Student: The target is phosphoglycerate mutase from Bacillaceae: MKIGLVRHFKVIRGYPEKKIISQKELFQWIEEYETSDIEDGTVDLGGIEWTKCYSSDVHRAVKTAQQIFSGEIVKMKELREIPMYPLFNRNMKLPFLMWAILVRTAWLINHKSQLETKYDVEKRINSVLDLIMQSQNENILIVGHGAFLMMMSKELLKRGFIGKKITRPENGKLYIFEKI

The starting minibinder is: SDDQEALRRAEQRAAYRLVRLIVEALEEREARSRRRRRDDDDDDGDARVLSLGGWSFEEIFYFILFTVDQI

In silico complex, binder last:
């Protein structure tokens, strides 16, 4: 059984135009990113016959899956990216990069502001993997998101798959995991 | 432009240093939390305790920066 992980193609919405933004402006940018189109592309599928494709139900993932797989694409909310939530109710302006550091650090420390915890993410990873392991004689593509796929790659290794843990997820790159 | 790209790279280097400081602080917090559990004897395991186990510094770094670095 082979499982191929693919991060969606690059989103057209670039960084915020302003150097320093409020938390409200950060979440406005996140919404623009979430609804943006992607750059078209191709994925080297490694000469493997892929027979099933699961995708996050978010547009950028679905459109990527449609460009690389010609069969039925099963959309799953369980494959969504780890969401970002507001940290606090204050009118502060920070560089975009500093907002990211604050929000994801809050997630890493299980801060109450981040409503989906590491445990919650691990649960939906295992829910997806339990489902797809029912098709053990098939080669399966999963199209998803960077942070989520990093964590899924770690879980695949724990399940005895052979592959390289995803440390830096590249857009439109195939990461292969195999269980003999 | 070259100037905009150079500024972006400088910001990324500054972010690398900041993330390093954050990771060091989180590791110190985790070590302190382990000491508190031994002293208290009452470890119910459901507290919101930081867990960095199984994550390398590079994984933490890219997890944080990947969220905002669309590259």
């Amino acid at each position: 059984m082979k499982i191929g992980l693919v991060r969606h193609f690059k989103v057209i919405r670039g960084y915020p135009e302003k150097k320093i933004i409020s938390q409200k402006e950060l979440f406005q940018w996140i919404e623009e990113y979430e609804t943006s189109d992607i750059e078209d592309g191709t994925v080297d599928l490694g000469g493997i016959e892929w027979t099933k494709c699961y995708s996050s139900d978010v547009h950028r993932a679905v459109k990527t899956a449609q460009q690389i797989f010609s069969g039925e694409i099963v959309k799953m909310k369980e494959l969504r990216e780890i969401p970002m939530y507001p940290l606090f109710n204050r009118n502060m302006k920070l560089p975009f990069l500093m907002w990211a550091i604050l929000v994801r650090t809050a997630w890493l420390i299980n801060h109450k502001s981040q409503l989906e915890t590491k445990y919650d993410v691990e649960k939906r990873i295992n829910s997806v993997l339990d489902l797809i392991m029912q098709s053990q004689n098939e080669n399966i593509l999963i199209v998803g998101h960077g942070a989520f796929l990093m964590m899924m790659s770690k879980e695949l290794l724990k399940r005895g798959f052979i592959g390289k843990k995803i440390t830096r997820p590249e857009n439109g790159k195939l990461y292969i995991f195999e269980k003999i | 432009s070259d100037d905009q790209e150079a500024l972006r790279r400088a910001e990324q280097r500054a972010a690398y240093r900041l993330v390093r400081l954050i990771v060091e602080a989180l590791e110190e917090r985790e070590a302190r939390s382990r000491r508190r559990r031994r002293d208290d004897d009452d470890d119910d395991g459901d507290a919101r305790v930081l867990s960095l186990g199984g994550w390398s510094f590079e994984e933490i770094f890219y997890f944080i920066l990947f969220t905002v670095d669309q590259i």

All structures and outcomes here are computer predictions, with nothing measured in a lab.

The first candidate puts phenylalanine in place of the binder's Val19 and arginine in place of its Glu59. What happens?

Tutor: Val19 touches target Ile101, and Glu59 forms salt bridges with target Lys154 and Lys165. Computed binding goes down sharply, so the starting design remains the parent. No reliable bound arrangement emerges. The lysines may repel arginine, but the two mutations' effects cannot be separated.

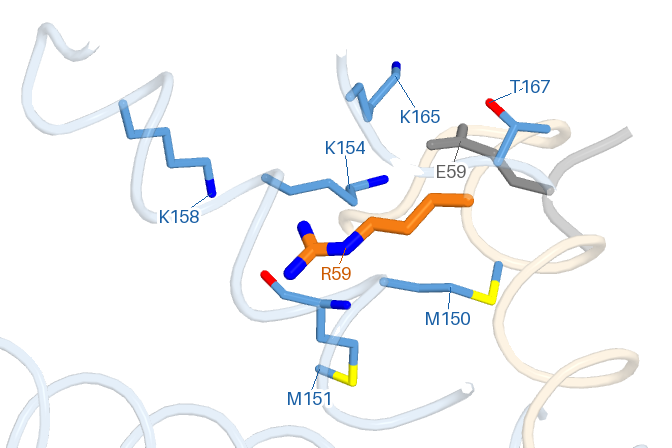
Arginine (orange) in place of Glu59 (gray), overlaid on the parent's pose, with target residues including Lys154 and Lys165 in blue. The close-ups each come from a single predicted structure, whose polar contacts are dashed; a bond that most other predictions lack is treated as absent in the text.

Student: What about glutamate in place of Asp69?

Tutor: Asp69 hydrogen-bonds to target Tyr15. Predicted binding is about the same, and the parent stays. Glutamate only grazes Tyr15, suggesting that this hydrogen bond is dispensable.

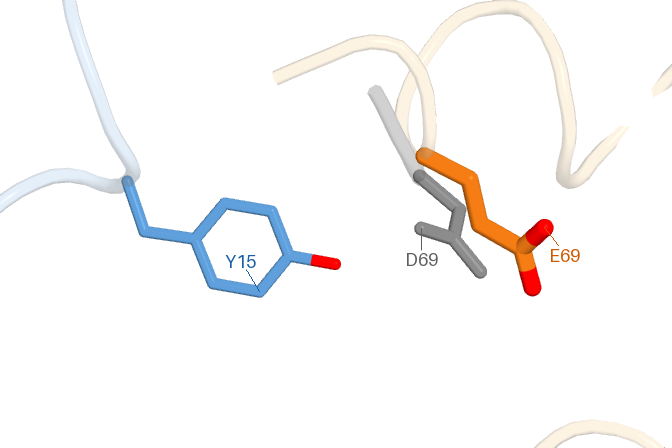
Glutamate in place of Asp69, with target Tyr15.

Student: And tryptophan in place of Tyr62?

Tutor: Tyr62 rests against target Thr167 and Arg168. The mutation is predicted to boost binding, making this candidate the parent. Tryptophan keeps both partners, and its larger ring may cover that target loop better.

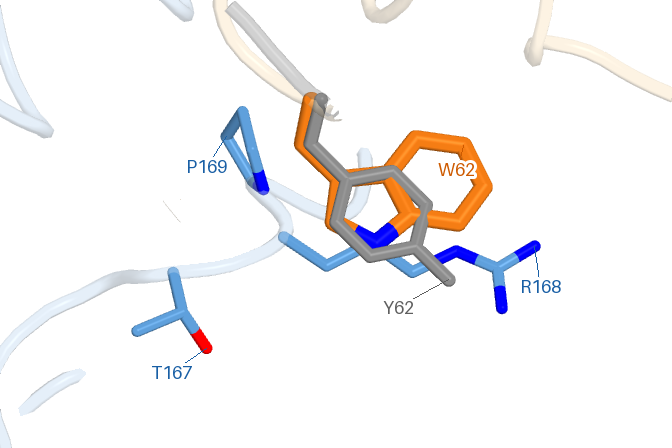
Tryptophan in place of Tyr62, with target Thr167, Arg168 and Pro169.

Student: What does isoleucine in place of Val49 do?

Tutor: Val49 sits in a binder loop without lasting target contact. Computed binding is essentially unchanged, so valine stays. Isoleucine finds no steady partner either, which probably explains why.

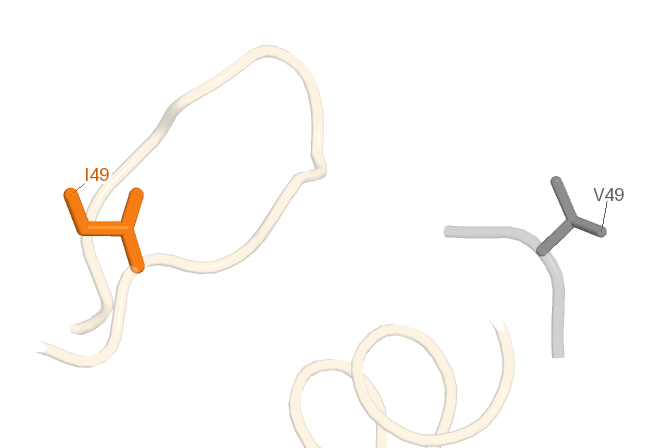
Isoleucine in place of Val49, with the parent overlaid on the new pose and no target residue nearby.

Student: How about phenylalanine in place of Ile71?

Tutor: Ile71, at the binder's tail, touches target Tyr15. Expected affinity holds level, and isoleucine stays. The ring reaches target Tyr15, Trp29, Tyr33 and Phe96, but binder Gln70 loses a backbone hydrogen bond to target Lys10, perhaps offsetting the gain.

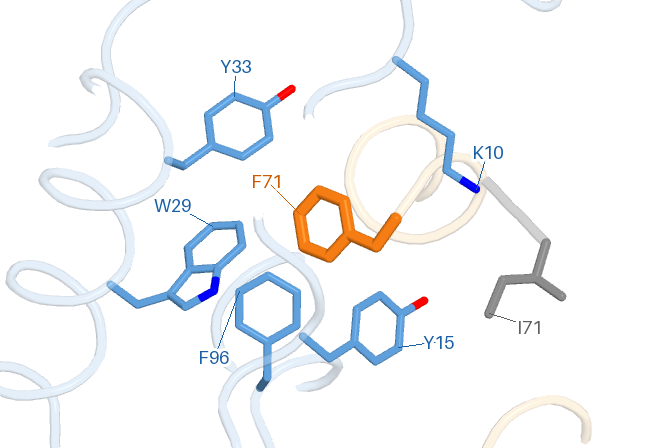
Phenylalanine in place of Ile71, with the parent overlaid on the new pose, near target Tyr15, Trp29, Tyr33 and Phe96.

Student: Suppose a candidate has arginine in place of Leu7 and leucine in place of Ile64?

Tutor: Leu7, in the first helix, brushes target Lys19. Ile64, in the second, contacts target Ile101, Arg104 and Leu108. The pair is predicted to stabilize the complex, and both carry forward. Arg7 settles against Lys19, Leu64 keeps Arg104 and Leu108, and binder Trp55, Phe66 and Thr67 gain contacts. The second helix may fit better, though neither mutation can be credited alone.

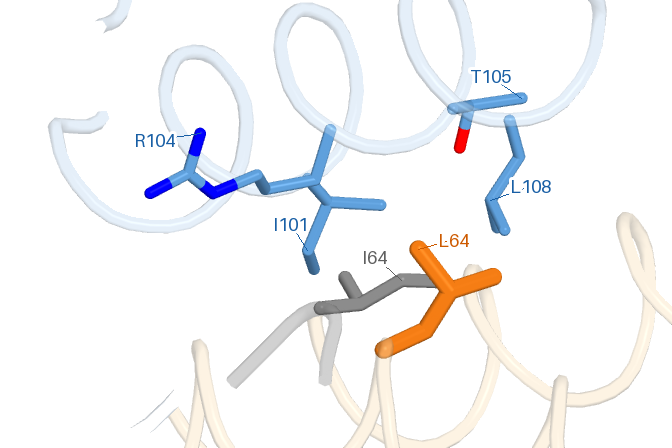
Leucine in place of Ile64, with target Ile101, Arg104, Thr105 and Leu108.

Student: What follows from asparagine in place of Leu65?

Tutor: Leu65 has no steady target partner in this parent. Predicted binding is weaker, so leucine stays. Asparagine has none either, but binder Phe63 loses target Leu108, and binder Phe66 loses target Met150. Asparagine suits helices poorly, so it may unsettle its neighbors.

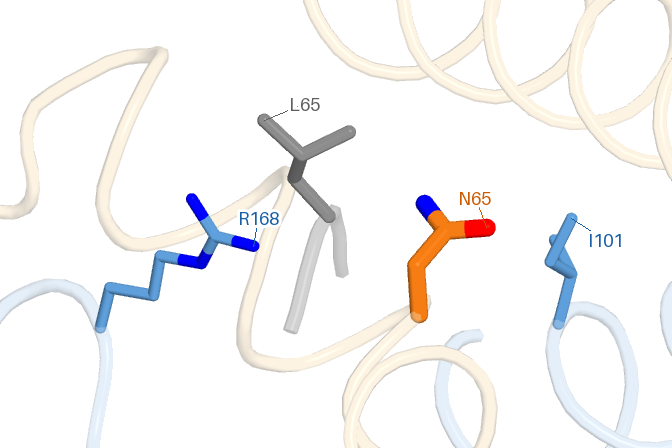
Asparagine in place of Leu65, with target Ile101 and Arg168.

Student: And proline in place of Arg7?

Tutor: Arg7 lies against target Lys19. Computed binding hardly moves, and arginine remains. Proline only skims Lys19, so that contact seems to matter little.

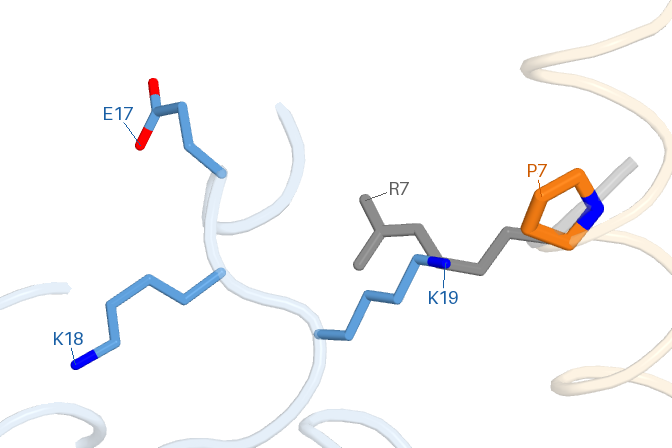
Proline in place of Arg7, with target Glu17, Lys18 and Lys19.

Student: How does lysine in place of Glu59 fare?

Tutor: Glu59 pairs with the positive charges of target Lys154 and Lys165. The mutation is expected to reduce affinity greatly and is dropped. The new lysine sits close to Lys154, probably trading attraction for repulsion.

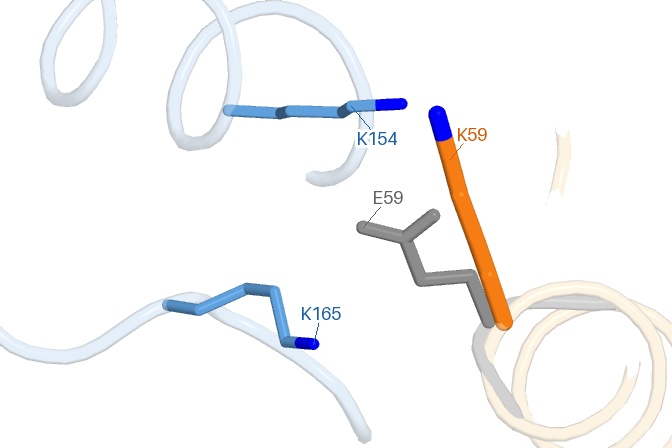
Lysine in place of Glu59, with target Lys154 and Lys165.

Student: What about tyrosine in place of Arg29, with lysine in place of Phe63?

Tutor: Arg29 grazes target Ile109, while Phe63 nestles among target Ile82, Arg104, Trp107, Leu108, Ala147 and Met150. Predicted binding is far weaker, so neither mutation is kept. The binder cannot be placed reliably. Burying a charge in that largely hydrophobic pocket is a likely cause, though tyrosine may contribute.

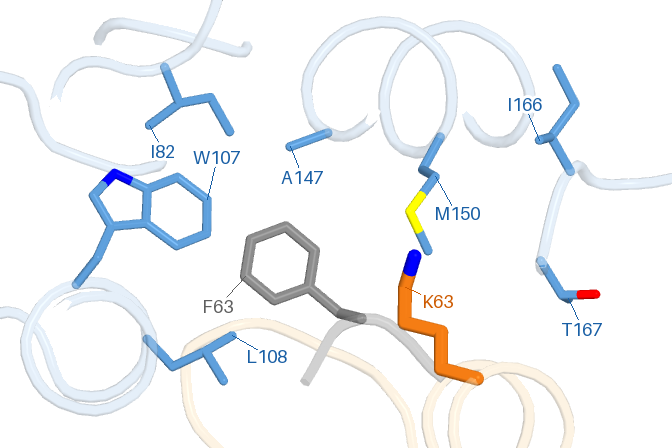
Lysine in place of Phe63, overlaid on the parent's pose, near target Ile82, Trp107, Leu108 and Met150.

Student: And methionine in place of Glu59?

Tutor: Glu59 bridges target Lys154 and Lys165. Computed binding goes down, and glutamate stays. Methionine touches both lysines and target Met150, but that packing apparently cannot replace the salt bridges.

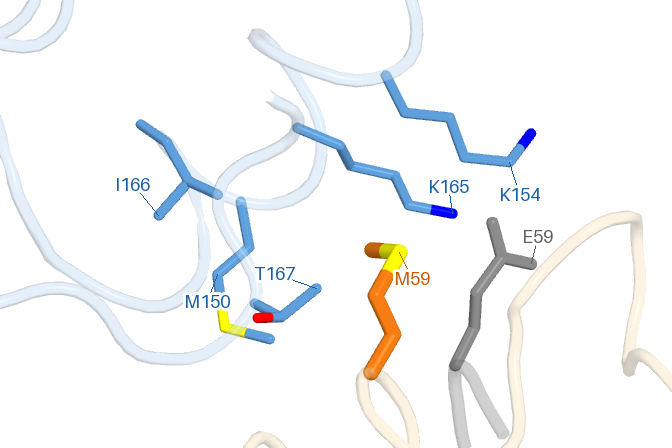
Methionine in place of Glu59, with target Met150, Lys154 and Lys165.

Student: What does valine in place of Glu59 do?

Tutor: Starting from the same salt bridges, this mutation is predicted to diminish binding severely and is discarded. Valine reaches only target Lys154. It lacks both glutamate's charge and methionine's length, which may explain the large drop.

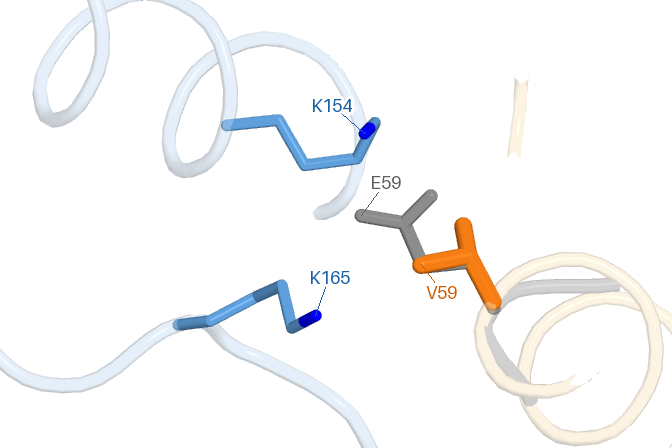
Valine in place of Glu59, with target Lys154 and Lys165.

Student: How about valine in place of Trp55?

Tutor: From the binder's loop, Trp55 spans target Trp107, Leu108, Lys118, Met151 and Lys154. The mutation is predicted to destabilize the complex, so tryptophan remains. Valine just brushes Lys154 and seems too small to cover this patch.

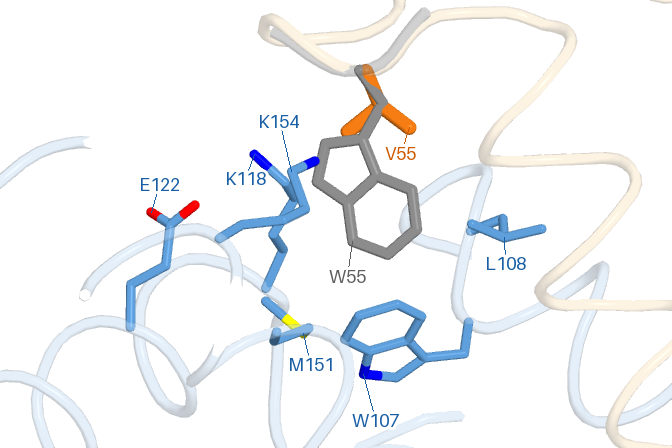
Valine in place of Trp55, with target Trp107, Leu108, Lys118, Met151 and Lys154.

Student: And lysine in place of Leu64?

Tutor: Leu64 leans on target Arg104 and Leu108. Computed binding goes down steeply, and the parent stands. There is no trustworthy pose to inspect, but a positive charge plausibly fits badly beside an arginine and a hydrophobic leucine.

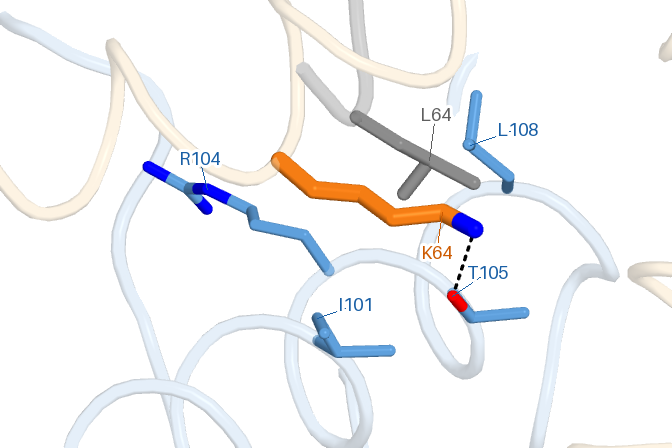
Lysine in place of Leu64, with target Ile101, Arg104, Thr105 and Leu108.

Student: What does phenylalanine in place of Ile71 do in the current parent?

Tutor: Here Ile71 touches target Tyr15 and Leu97, with a backbone hydrogen bond to Tyr15. The mutation is expected to enhance affinity and is kept. The ring joins the aromatic cluster of target Trp29, Tyr33 and Phe96, while binder Arg8 and Glu11 pick up Tyr15. This mutation makes little difference before Arg7 and Leu64 are present, so its value appears to depend on the surrounding sequence.

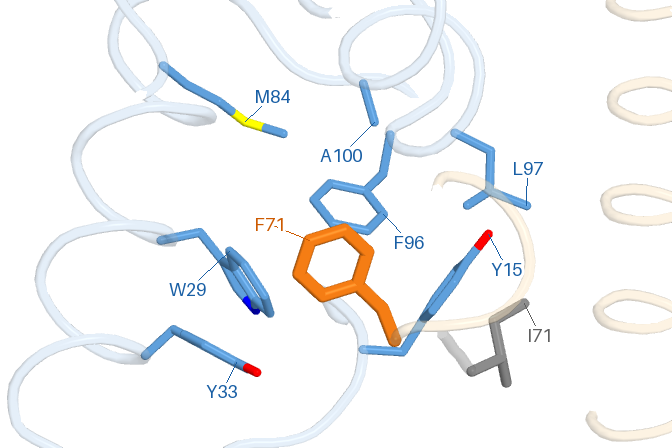
Phenylalanine in place of Ile71, with target Tyr15, Trp29, Tyr33 and Phe96.

Student: What happens with leucine in place of Glu11?

Tutor: Glu11, in the first helix, touches target Tyr15 and hydrogen-bonds to it. Predicted binding is much weaker, so glutamate stays. Leucine meets target Leu97 instead, the binder shifts, and its Arg8 loses Tyr15. The hydrogen bond probably helps position this helix.

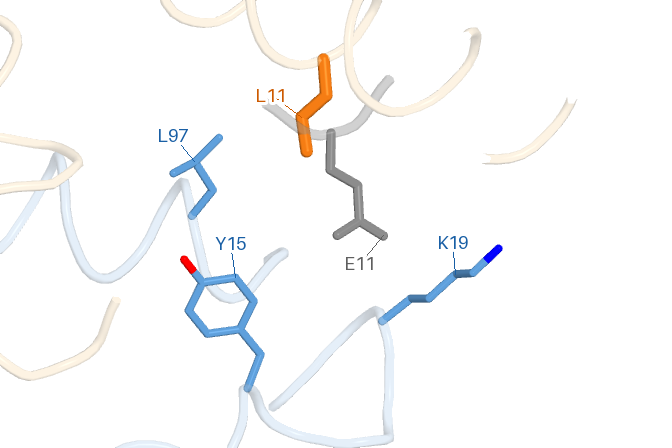
Leucine in place of Glu11, with target Tyr15, Lys19 and Leu97.

Student: Which design comes out best overall?

Tutor: The one carrying Arg7, Trp62, Leu64 and Phe71. Its interface is confidently modelled, and its predicted binding is far stronger than the starting design's. Its sequence is: SDDQEARRRAEQRAAYRLVRLIVEALEEREARSRRRRRDDDDDDGDARVLSLGGWSFEEIFWFLLFTVDQF

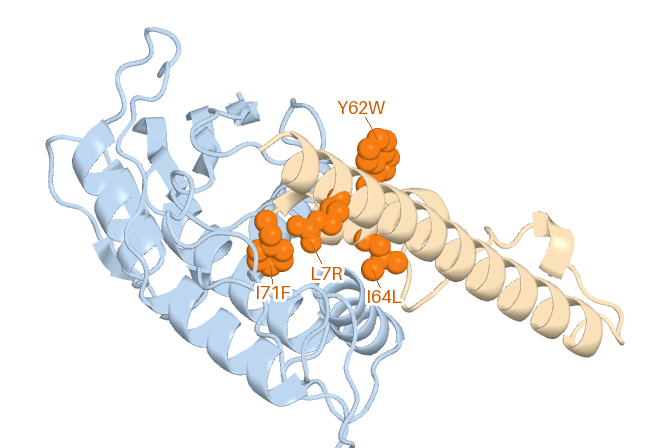
The final complex, with the target pale blue, the binder pale orange and the mutated side chains as orange spheres.

Student: So what does this target want from a binder?

Tutor: The predictions favor a hydrophobic face on the binder's second helix, with Phe63 and Leu64 against target Arg104 and Leu108, and Phe66 against target Gly146 and Ala147. Around it they favor large aromatic side chains: Trp55 by target Trp107 and Met151, Trp62 by target Thr167 and Arg168, and, in a suitable sequence, Phe71 in the target's aromatic cluster. They also favor two polar anchors, Glu59 for target Lys154 and Lys165, and Glu11 for target Tyr15.

They argue against making either anchor hydrophobic, reversing Glu59's charge, putting lysine into the hydrophobic face or shrinking Trp55. Even binder position 65, without a steady target contact, seems to need a helix-friendly residue.